# A nanobody against the ribonuclease VapC

Our starting design was a nanobody modelled against a largely helical face of ribonuclease VapC from Azospirillaceae. Everything said here about structures and binding came from computation, not measurement.

Target: MRVVLDASVAIKLATTEPDSYRAQPLVYCGLHAPDLMFAEITNIIWKKQARGDLTAELGQQALDALSSLRLTVTPSRDLMGMALELASARSHPAYDMFYVALAVRSGIPLITADTRLVGRIRALSPTPSWAYLITPLAEFQPG

Starting nanobody: QVQLQESGGGLVQAGGSLRLSCAASGNTSEYNRMGWYRQAPGKEREFVAAILFGVITIYADSVKGRFTISRDNAKNTVYLQMNSLKPEDTAVYYCASGNGKYWGQGTQVTVSS

Computed backbone of the complex, before any changes:
């Protein structure tokens, strides 16, 4: 099974969070992401360190863990046109739309822990034909 | 509650091998990250290796290529295979889980020249 990850889920693979156990099935999937994800997850790690939630050593271990994942990475510049189109239609920050654009273009589900993103997409009227691709981590079932 | 029990330490000549084991008991859902650290006399504790979800491995540069971490999920046991041992590897080795929330009592590894 192939999936698109965003930074909200990738951090659960790279560190221990309360709901990291939900990410367990993803380690057996074909993992896809836009290269923007690395910038976003680096910012998440920095914030955790600033709050005292991770040491510098654990932050580096998280980066090393991400480098060990076999990710198929798509250049974000290849997604810009679709991401902007999706963001404009929804009045939503373009960052999330890069992940959505990759999922829609490839026909693969986006697995996300961002419940605001999921809620906004599910509330669209009419519901987009691709909305079924946007899967909350809490609802993810690999089989 | 999580309890960690290390074993497999001992005395070995340089160039030799040892295999450390860490048996974990308690709630296994909190074990998505297991790791090994070591502390030599008069030095700070340092990271050695970690395994996440039983498949994602990371190593300190000083042990990369010589040490291999693995996990048997059925036995809830993490292993550290240590090859090509050097006197500099002499330390007490600790098993840890949950971003360092739980620690074992340690096992001594001594590498003679």
């Amino acid at each position: 099974m192939r999936v698109v990850l965003d930074a909200s889920v990738a951090i659960k693979l790279a560190t221990t969070e309360p709901d990291s156990y939900r990410a367990q099935p993803l380690v057996y999937c074909g993992l896809h992401a836009p290269d923007l994800m690395f910038a976003e997850i680096t910012n998440i790690i920095w914030k955790k360190q600033a709050r005292g939630d991770l040491t510098a050593e654990l932050g580096q271990q998280a980066l090393d863990a991400l480098s060990s994942l076999r990710l198929t990475v798509t250049p974000s510049r290849d997604l810009m046109g679709m991401a902007l189109e999706l963001a404009s239609a929804r009045s939503h920050p373009a960052y999330d739309m890069f992940y959505v654009a990759l999922a829609v273009r490839s026909g693969i589900p986006l697995i996300t822990a961002d419940t605001r993103l999921v809620g906004r997409i599910r509330a669209l009227s009419p519901t987009p034909s691709w909305a079924y691709l946007i899967t909350p981590l809490a609802e993810f079932q690999p089989g | 509650q999580v309890q960690l029990q290390e074993s497999g330490g001992g005395l070995v000549q340089a160039g030799g091998s040892l295999r450390l084991s860490c048996a974990a008991s308690g709630n296994t859902s909190e074990y998505n990250r297991m790791g090994w650290y070591r502390q030599a006399p008069g030095k700070e504790r340092e990271f050695v290796a970690a395994i996440l979800f039983g498949v994602i491995t990371i190593y300190a540069d000083s042990v990369k290529g010589r040490f291999t971490i693995s996990r048997d999920n059925a036995k809830n046991t993490v292993y550290l295979q240590m090859n090509s041992l050097k006197p500099e590897d002499t330390a007490v080795y600790y098993c840890a889980s949950g971003n360092g929330k739980y620690w074992g009592q340690g096992t001594q590894v001594t590498v003679s020249s």

Residues were numbered sequentially along each chain, without an antibody scheme. CDR2 supplied the hydrophobic contacts: Leu52, Phe53, Val55, Ile56 and Ile58 lay across target helices bearing Leu13, Val27 and Ala65. Nearby, Asn32 in CDR1 and Asn99 in CDR3 hydrogen-bonded to the target's Thr16, while Arg33 bonded to its Gln61.

A script chose the swaps, and each variant was compared with the template, the best design up to then.

## p.Ser29His + p.Asn32His

We began in CDR1, where Ser29 grazed the target's Tyr21 and Asn32 bonded to its Thr16. The pair was computed to be favorable and became the template. His29 now rested on Tyr21, and His32 traded the hydrogen bond for contact with Thr16 and Ser20. The rings probably covered more surface, though neither was tested alone.

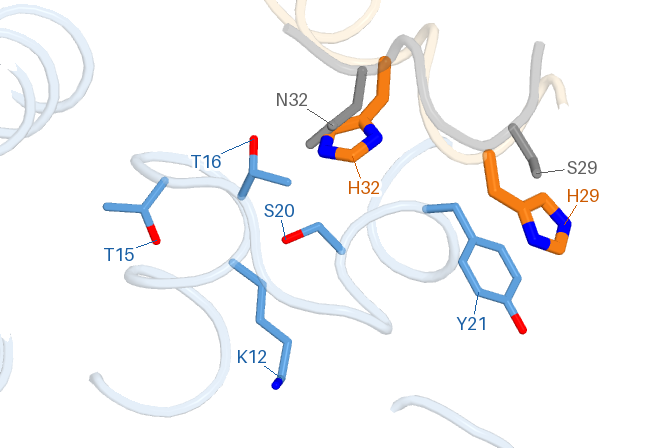
The swaps p.Ser29His + p.Asn32His near target Thr16, Ser20 and Tyr21, with old side chains gray, new ones orange and target residues blue. Throughout, dashed lines are the polar contacts of just the one model drawn; a bond that most other predictions lack is treated as absent in the text.

## p.His29Phe + p.Leu52Pro + p.Phe53Trp

His29 touched target Tyr21, Leu52 touched Ala14, and Phe53 sat among Leu13, Ser20, Ala23, Gln24 and Val27. This variant was computed to be strongly unfavorable. It could not be placed reliably, leaving no contacts to read. Proline may have bent CDR2, or tryptophan overfilled the site.

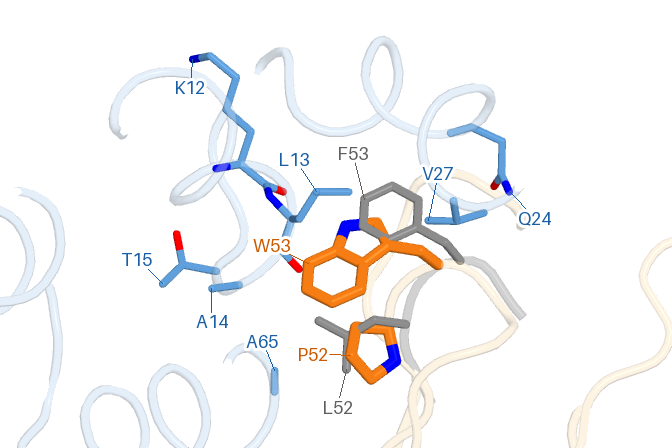
The swaps p.Leu52Pro + p.Phe53Trp, overlaid on the template's pose, near target Leu13, Ala14 and Gln24.

## p.His29Tyr + p.Phe53Leu + p.Ile58Thr

Here His29 and Phe53 changed along with Ile58, which lay against target Gln61, Asp64 and Ala65. The computed effect was highly unfavorable, and the binding position became uncertain. Leucine lacked a flat ring and threonine added polarity, so either could have loosened the fit.

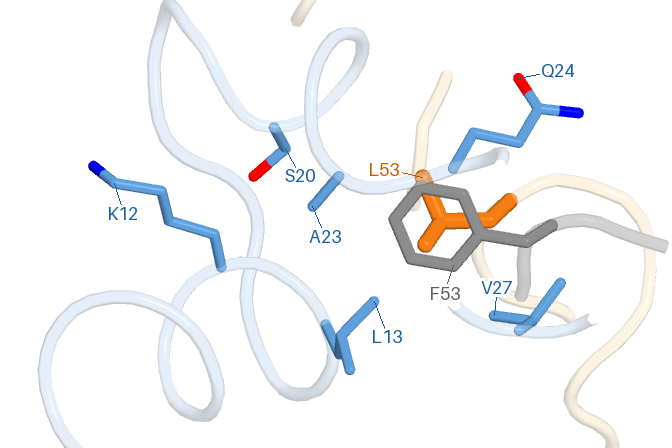
The swap p.Phe53Leu among target Leu13, Gln24 and Val27.

## p.His32Tyr + p.Val55Ala

His32 covered target Thr16 and Ser20, and Val55 met Val27. Replacing both was computed to be unfavorable by a wide margin. No dependable complex emerged; perhaps tyrosine was too long, or alanine too short to reach Val27.

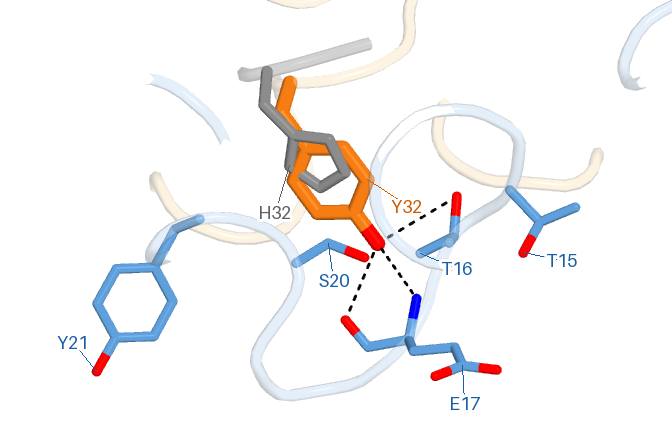
The swap p.His32Tyr beside target Thr16, Ser20 and Tyr21.

## p.Phe53Lys + p.Ile58Leu

These swaps replaced the ring beside target Leu13 and Val27 and the branched side chain over Ala65. They were computed to be very unfavorable, with no trustworthy docking. Lysine would have brought a positive charge into partly nonpolar surroundings near the target's Lys12, a plausible cost.

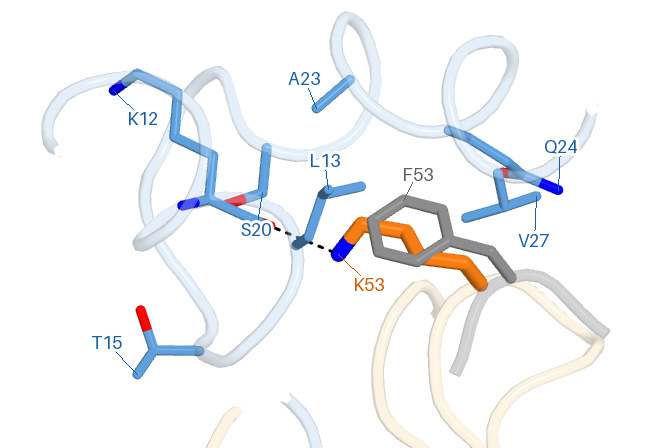
The swap p.Phe53Lys near target Lys12, Leu13 and Val27.

## p.Phe53Asn + p.Ile56Met + p.Thr57Tyr

Besides Phe53 in its niche, this variant altered Ile56, on target Ala65 and Leu69, and Thr57, which skimmed Ser68. A large unfavorable change was computed. The placement was unresolved, possibly because asparagine filled too little of the ring's space.

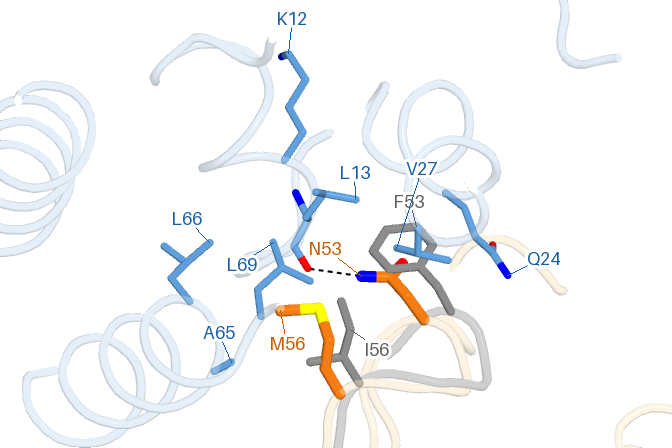
The swaps p.Phe53Asn + p.Ile56Met near target Leu13, Val27, Ala65 and Leu69.

## p.His29Tyr + p.Ile58Phe + p.Asn99Asp

His29 met target Tyr21, Ile58 met the Ala65 helix, and Asn99 bonded to Thr16 while touching the target's Leu58. The trio was computed to be sharply unfavorable. Without a credible complex the cause stayed open, though phenylalanine may have been too bulky against that helix.

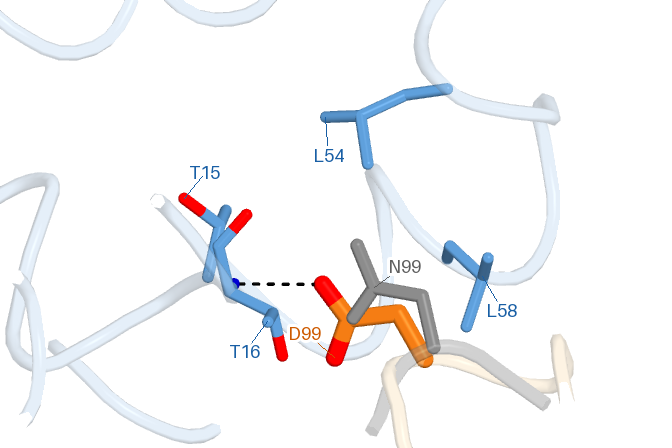
The swap p.Asn99Asp near target Thr16, Leu54 and Leu58.

## p.Phe53His + p.Ile58Val

Again we had Phe53, between target Leu13 and Val27, and Ile58, over Ala65. This combination was computed to be favorable, and it became the template. His53 kept the old ring's neighbors and hydrogen-bonded to the backbone of target Lys12, while the backbone bond to Gln24 disappeared. Val58 retained isoleucine's contacts. A flat ring with a polar edge probably suited the site, although valine may have contributed.

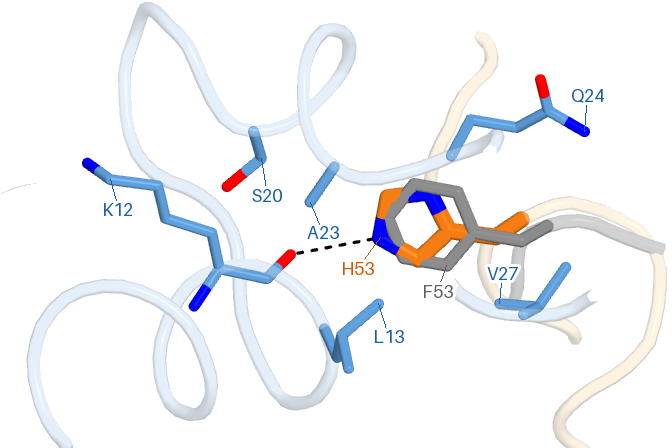
The swap p.Phe53His among target Lys12, Leu13, Gln24 and Val27.

## p.Leu52Trp + p.His53Glu

Leu52 rested on target Ala14, next to His53 and its bond to Lys12. Swapping them was computed to be severely unfavorable, leaving no firm placement. A charged glutamate cannot donate a hydrogen bond to a backbone carbonyl, and tryptophan may have crowded Ala14.

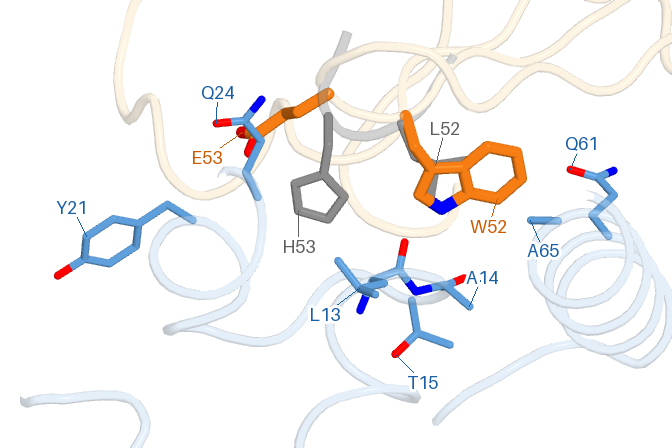
The swaps p.Leu52Trp + p.His53Glu near target Leu13, Ala14 and Gln24.

## p.His32Ser + p.Arg33Leu + p.Gly98Asn

In this template His32 bonded to target Thr16 and Arg33 to Gln61, while Gly98 brushed Thr16. The variant was computed to be far less favorable. Its docking was unclear, perhaps because serine offered less reach and leucine had no polar group for Gln61.

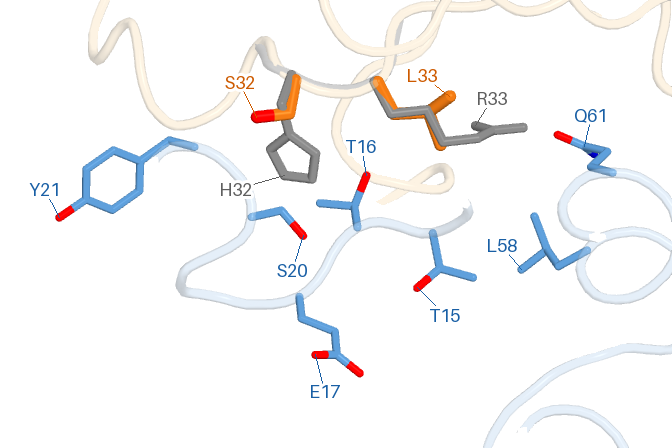
The swaps p.His32Ser + p.Arg33Leu near target Thr16, Ser20 and Gln61.

## p.Ile56Met + p.Gly98Ser

Ile56 touched target Leu13, Ala65 and Leu69, and Gly98 lay at the edge of Thr16. The pair was computed to be unfavorable, and the template stayed. Yet Met56 kept those neighbors and added Leu66, and Ser98 still grazed Thr16. His53 gained a bond to the target's Leu13 backbone but lost Ala23. These contacts did not explain the decline.

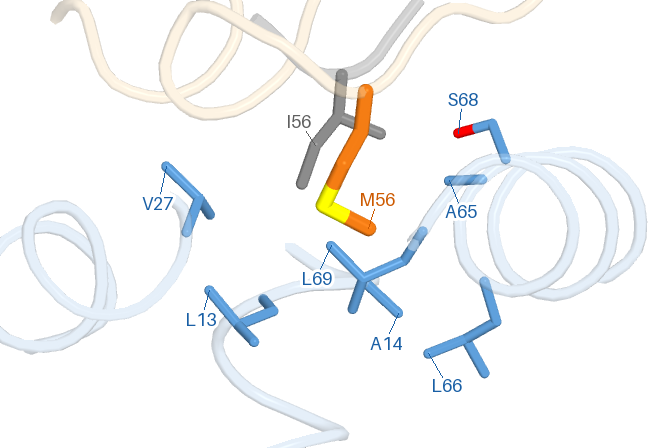
The swap p.Ile56Met near target Leu13, Ala65, Leu66 and Leu69.

## p.Ile56Glu + p.Asn99Tyr

Ile56 occupied that same nonpolar patch, and Asn99 bonded to target Thr16. The computed outcome was heavily unfavorable, with no reliable arrangement of the chains. Burying a carboxylate among leucines was likely costly, and tyrosine may not have fitted beside Thr16.

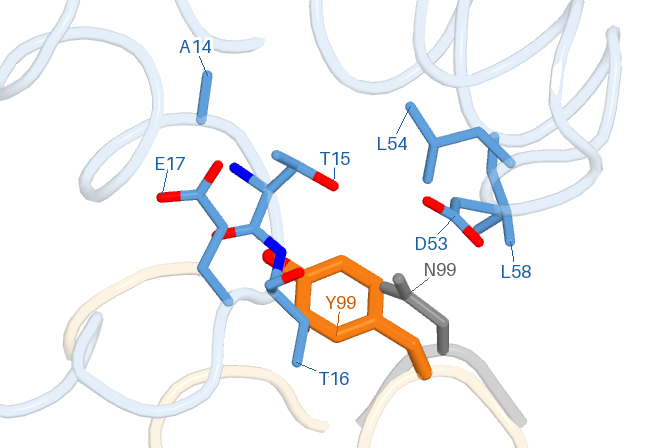
The swap p.Asn99Tyr, overlaid on the template's pose, near target Thr16, Leu54 and Leu58.

## p.Arg33Lys + p.Ala50Val + p.Asn99Asp

Arg33 bonded to target Gln61, Ala50 had no steady partner, and Asn99 bonded to Thr16. Together the swaps were computed to be favorable, giving a new template. Lys33 kept the Gln61 bond and framework Tyr37 added its own; Val50 brushed Gln61 as Val58 let go of it. Asp99 bonded to both the side chain and backbone of Thr16, as suits a carboxylate facing hydroxyl and amide donors. No swap could take sole credit, but aspartate's earlier poor showing had probably depended on its companions.

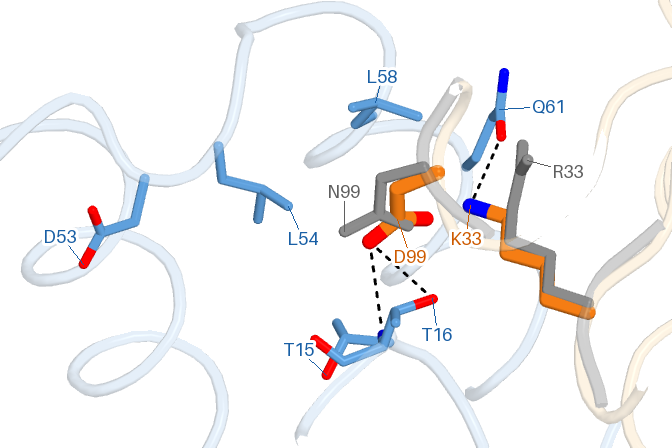
The swaps p.Arg33Lys + p.Asn99Asp near target Thr16, Leu58 and Gln61.

## p.His29Tyr + p.Val55Trp + p.Asp99Gln

His29 lay on target Tyr21, Val55 on Val27, and Asp99 held Thr16. Changing them was computed to be deeply unfavorable. The complex was poorly defined; glutamine may have overshot Thr16, or tryptophan crowded Val27.

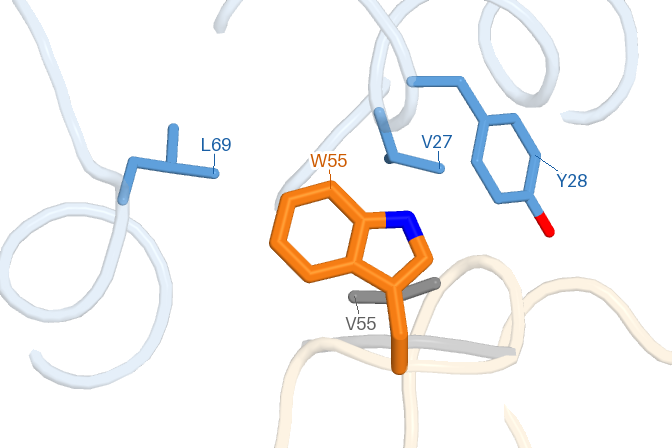
The swap p.Val55Trp, overlaid on the template's pose, beside target Val27, Tyr28 and Leu69.

## p.Val58Gly + p.Asp99Tyr

Val58 covered target Asp64 and Ala65, while Asp99 bonded to the Thr16 loop. This pair was computed to be strongly unfavorable and gave no convincing placement. Glycine presumably left a gap, and tyrosine could hardly have copied the compact carboxylate's bonds.

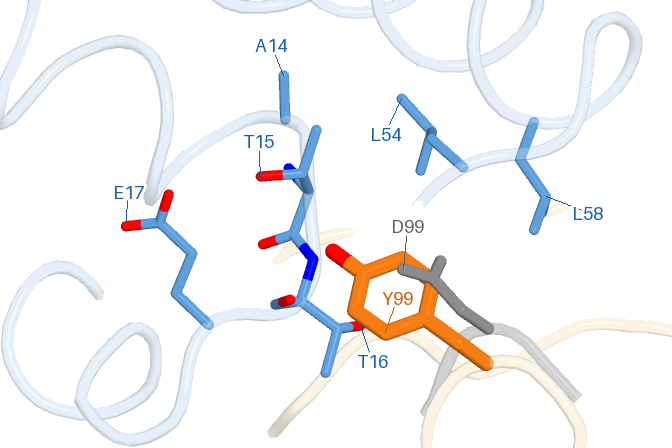
The swap p.Asp99Tyr, overlaid on the template's pose, near target Thr15, Thr16 and Leu58.

## p.Thr57Ser + p.Val58Pro

Thr57 only skimmed target Ser68, and Val58 sat on Asp64 and Ala65. The computed change was large and unfavorable, with the docking left in doubt. Serine was a mild substitution, so suspicion fell on proline, which can disrupt a strand.

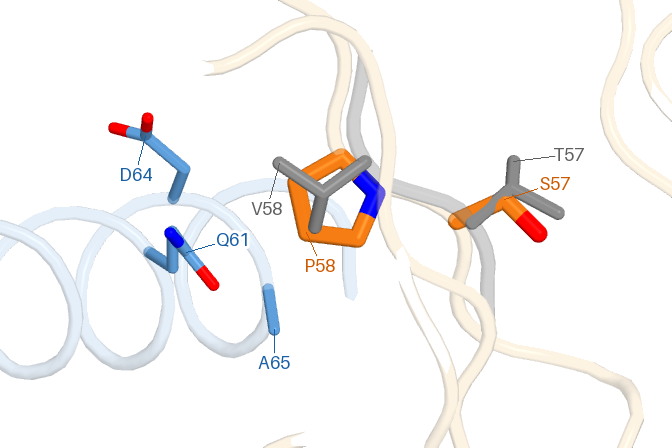
The swaps p.Thr57Ser + p.Val58Pro near target Gln61, Asp64 and Ala65.

## p.His32Tyr + p.His53Thr + p.Val55Met

His32 bonded to target Thr16, His53 to the Lys12 backbone, and Val55 touched Val27. The variant was computed to be much less favorable. No secure binding position was found, plausibly because neither replacement for histidine matched its shape and bonding reach.

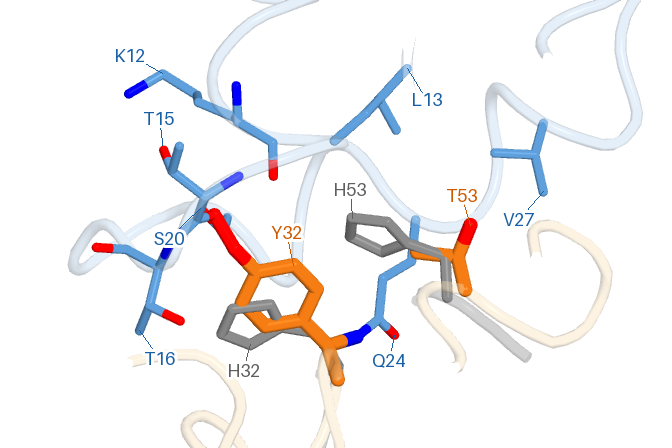
The swaps p.His32Tyr + p.His53Thr near target Lys12, Leu13, Thr16 and Gln24.

## p.Val58Leu + p.Gly98Asn + p.Asp99Gly

Val58 met target Asp64 and Ala65, Gly98 grazed Thr16, and Asp99 bonded to it. These swaps were computed to be highly unfavorable, and the complex could not be modelled with assurance. Losing the carboxylate was one likely cost, and leucine's different branching may have been another.

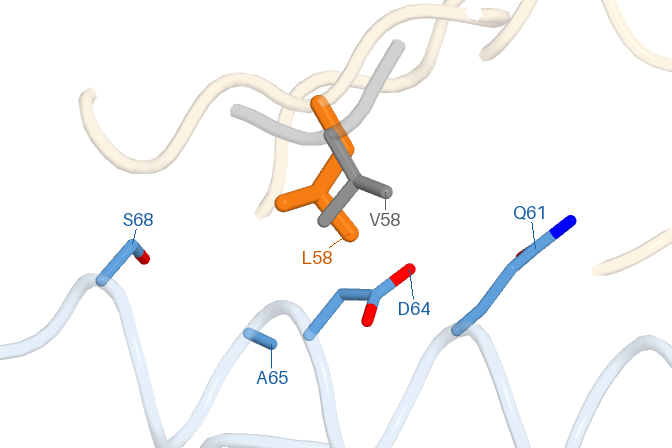
The swap p.Val58Leu near target Gln61, Asp64 and Ala65.

## The resulting design and what VapC wanted

The best design carried p.Ser29His + p.Asn32His + p.Arg33Lys + p.Ala50Val + p.Phe53His + p.Ile58Val + p.Asn99Asp. It was computed to be far more favorable than the start, with moderate confidence in the predicted interface.

Final nanobody: QVQLQESGGGLVQAGGSLRLSCAASGNTHEYHKMGWYRQAPGKEREFVAVILHGVITVYADSVKGRFTISRDNAKNTVYLQMNSLKPEDTAVYYCASGDGKYWGQGTQVTVSS

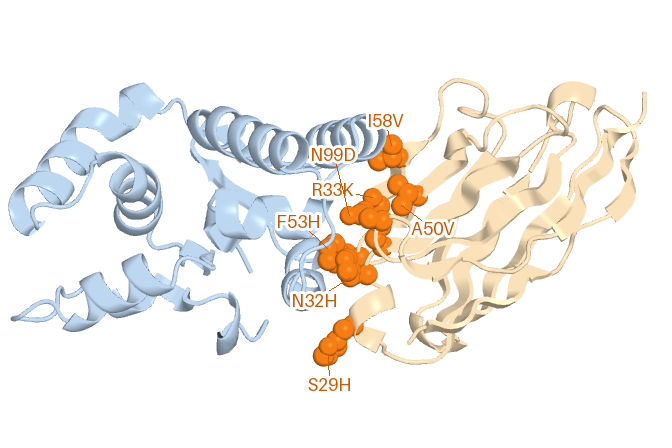
The whole final complex, with the target pale blue, the binder pale orange and side chains that differ from the start as orange spheres.

So what did the predictions favor? At binder position 53, they favored a modest flat ring between target Leu13, Gln24 and Val27, with histidine also reaching the Lys12 backbone. Around it they favored aliphatic side chains: Leu52 on target Ala14, Val55 on Val27, Ile56 on Ala65 and Leu69, and valine or isoleucine at 58 over Asp64 and Ala65.

The polar contacts centered on the target's Thr16 and Gln61. Thr16 was served by the binder's His32 and a short hydrogen-bond acceptor at 99, aspartate in the best design. Gln61 was served by donors, Lys33 and Tyr37, while the binder's His29 covered target Tyr21.

Since swaps always came in groups, the warnings applied to combinations. The predictions disfavored variants with tryptophan, proline or new charges in CDR2, a ringless residue at 53, tyrosine at 29, 32 or 99, or anything tried at 58 besides valine and isoleucine. They leaned toward compact side chains that matched the local surface and kept its hydrogen bonds.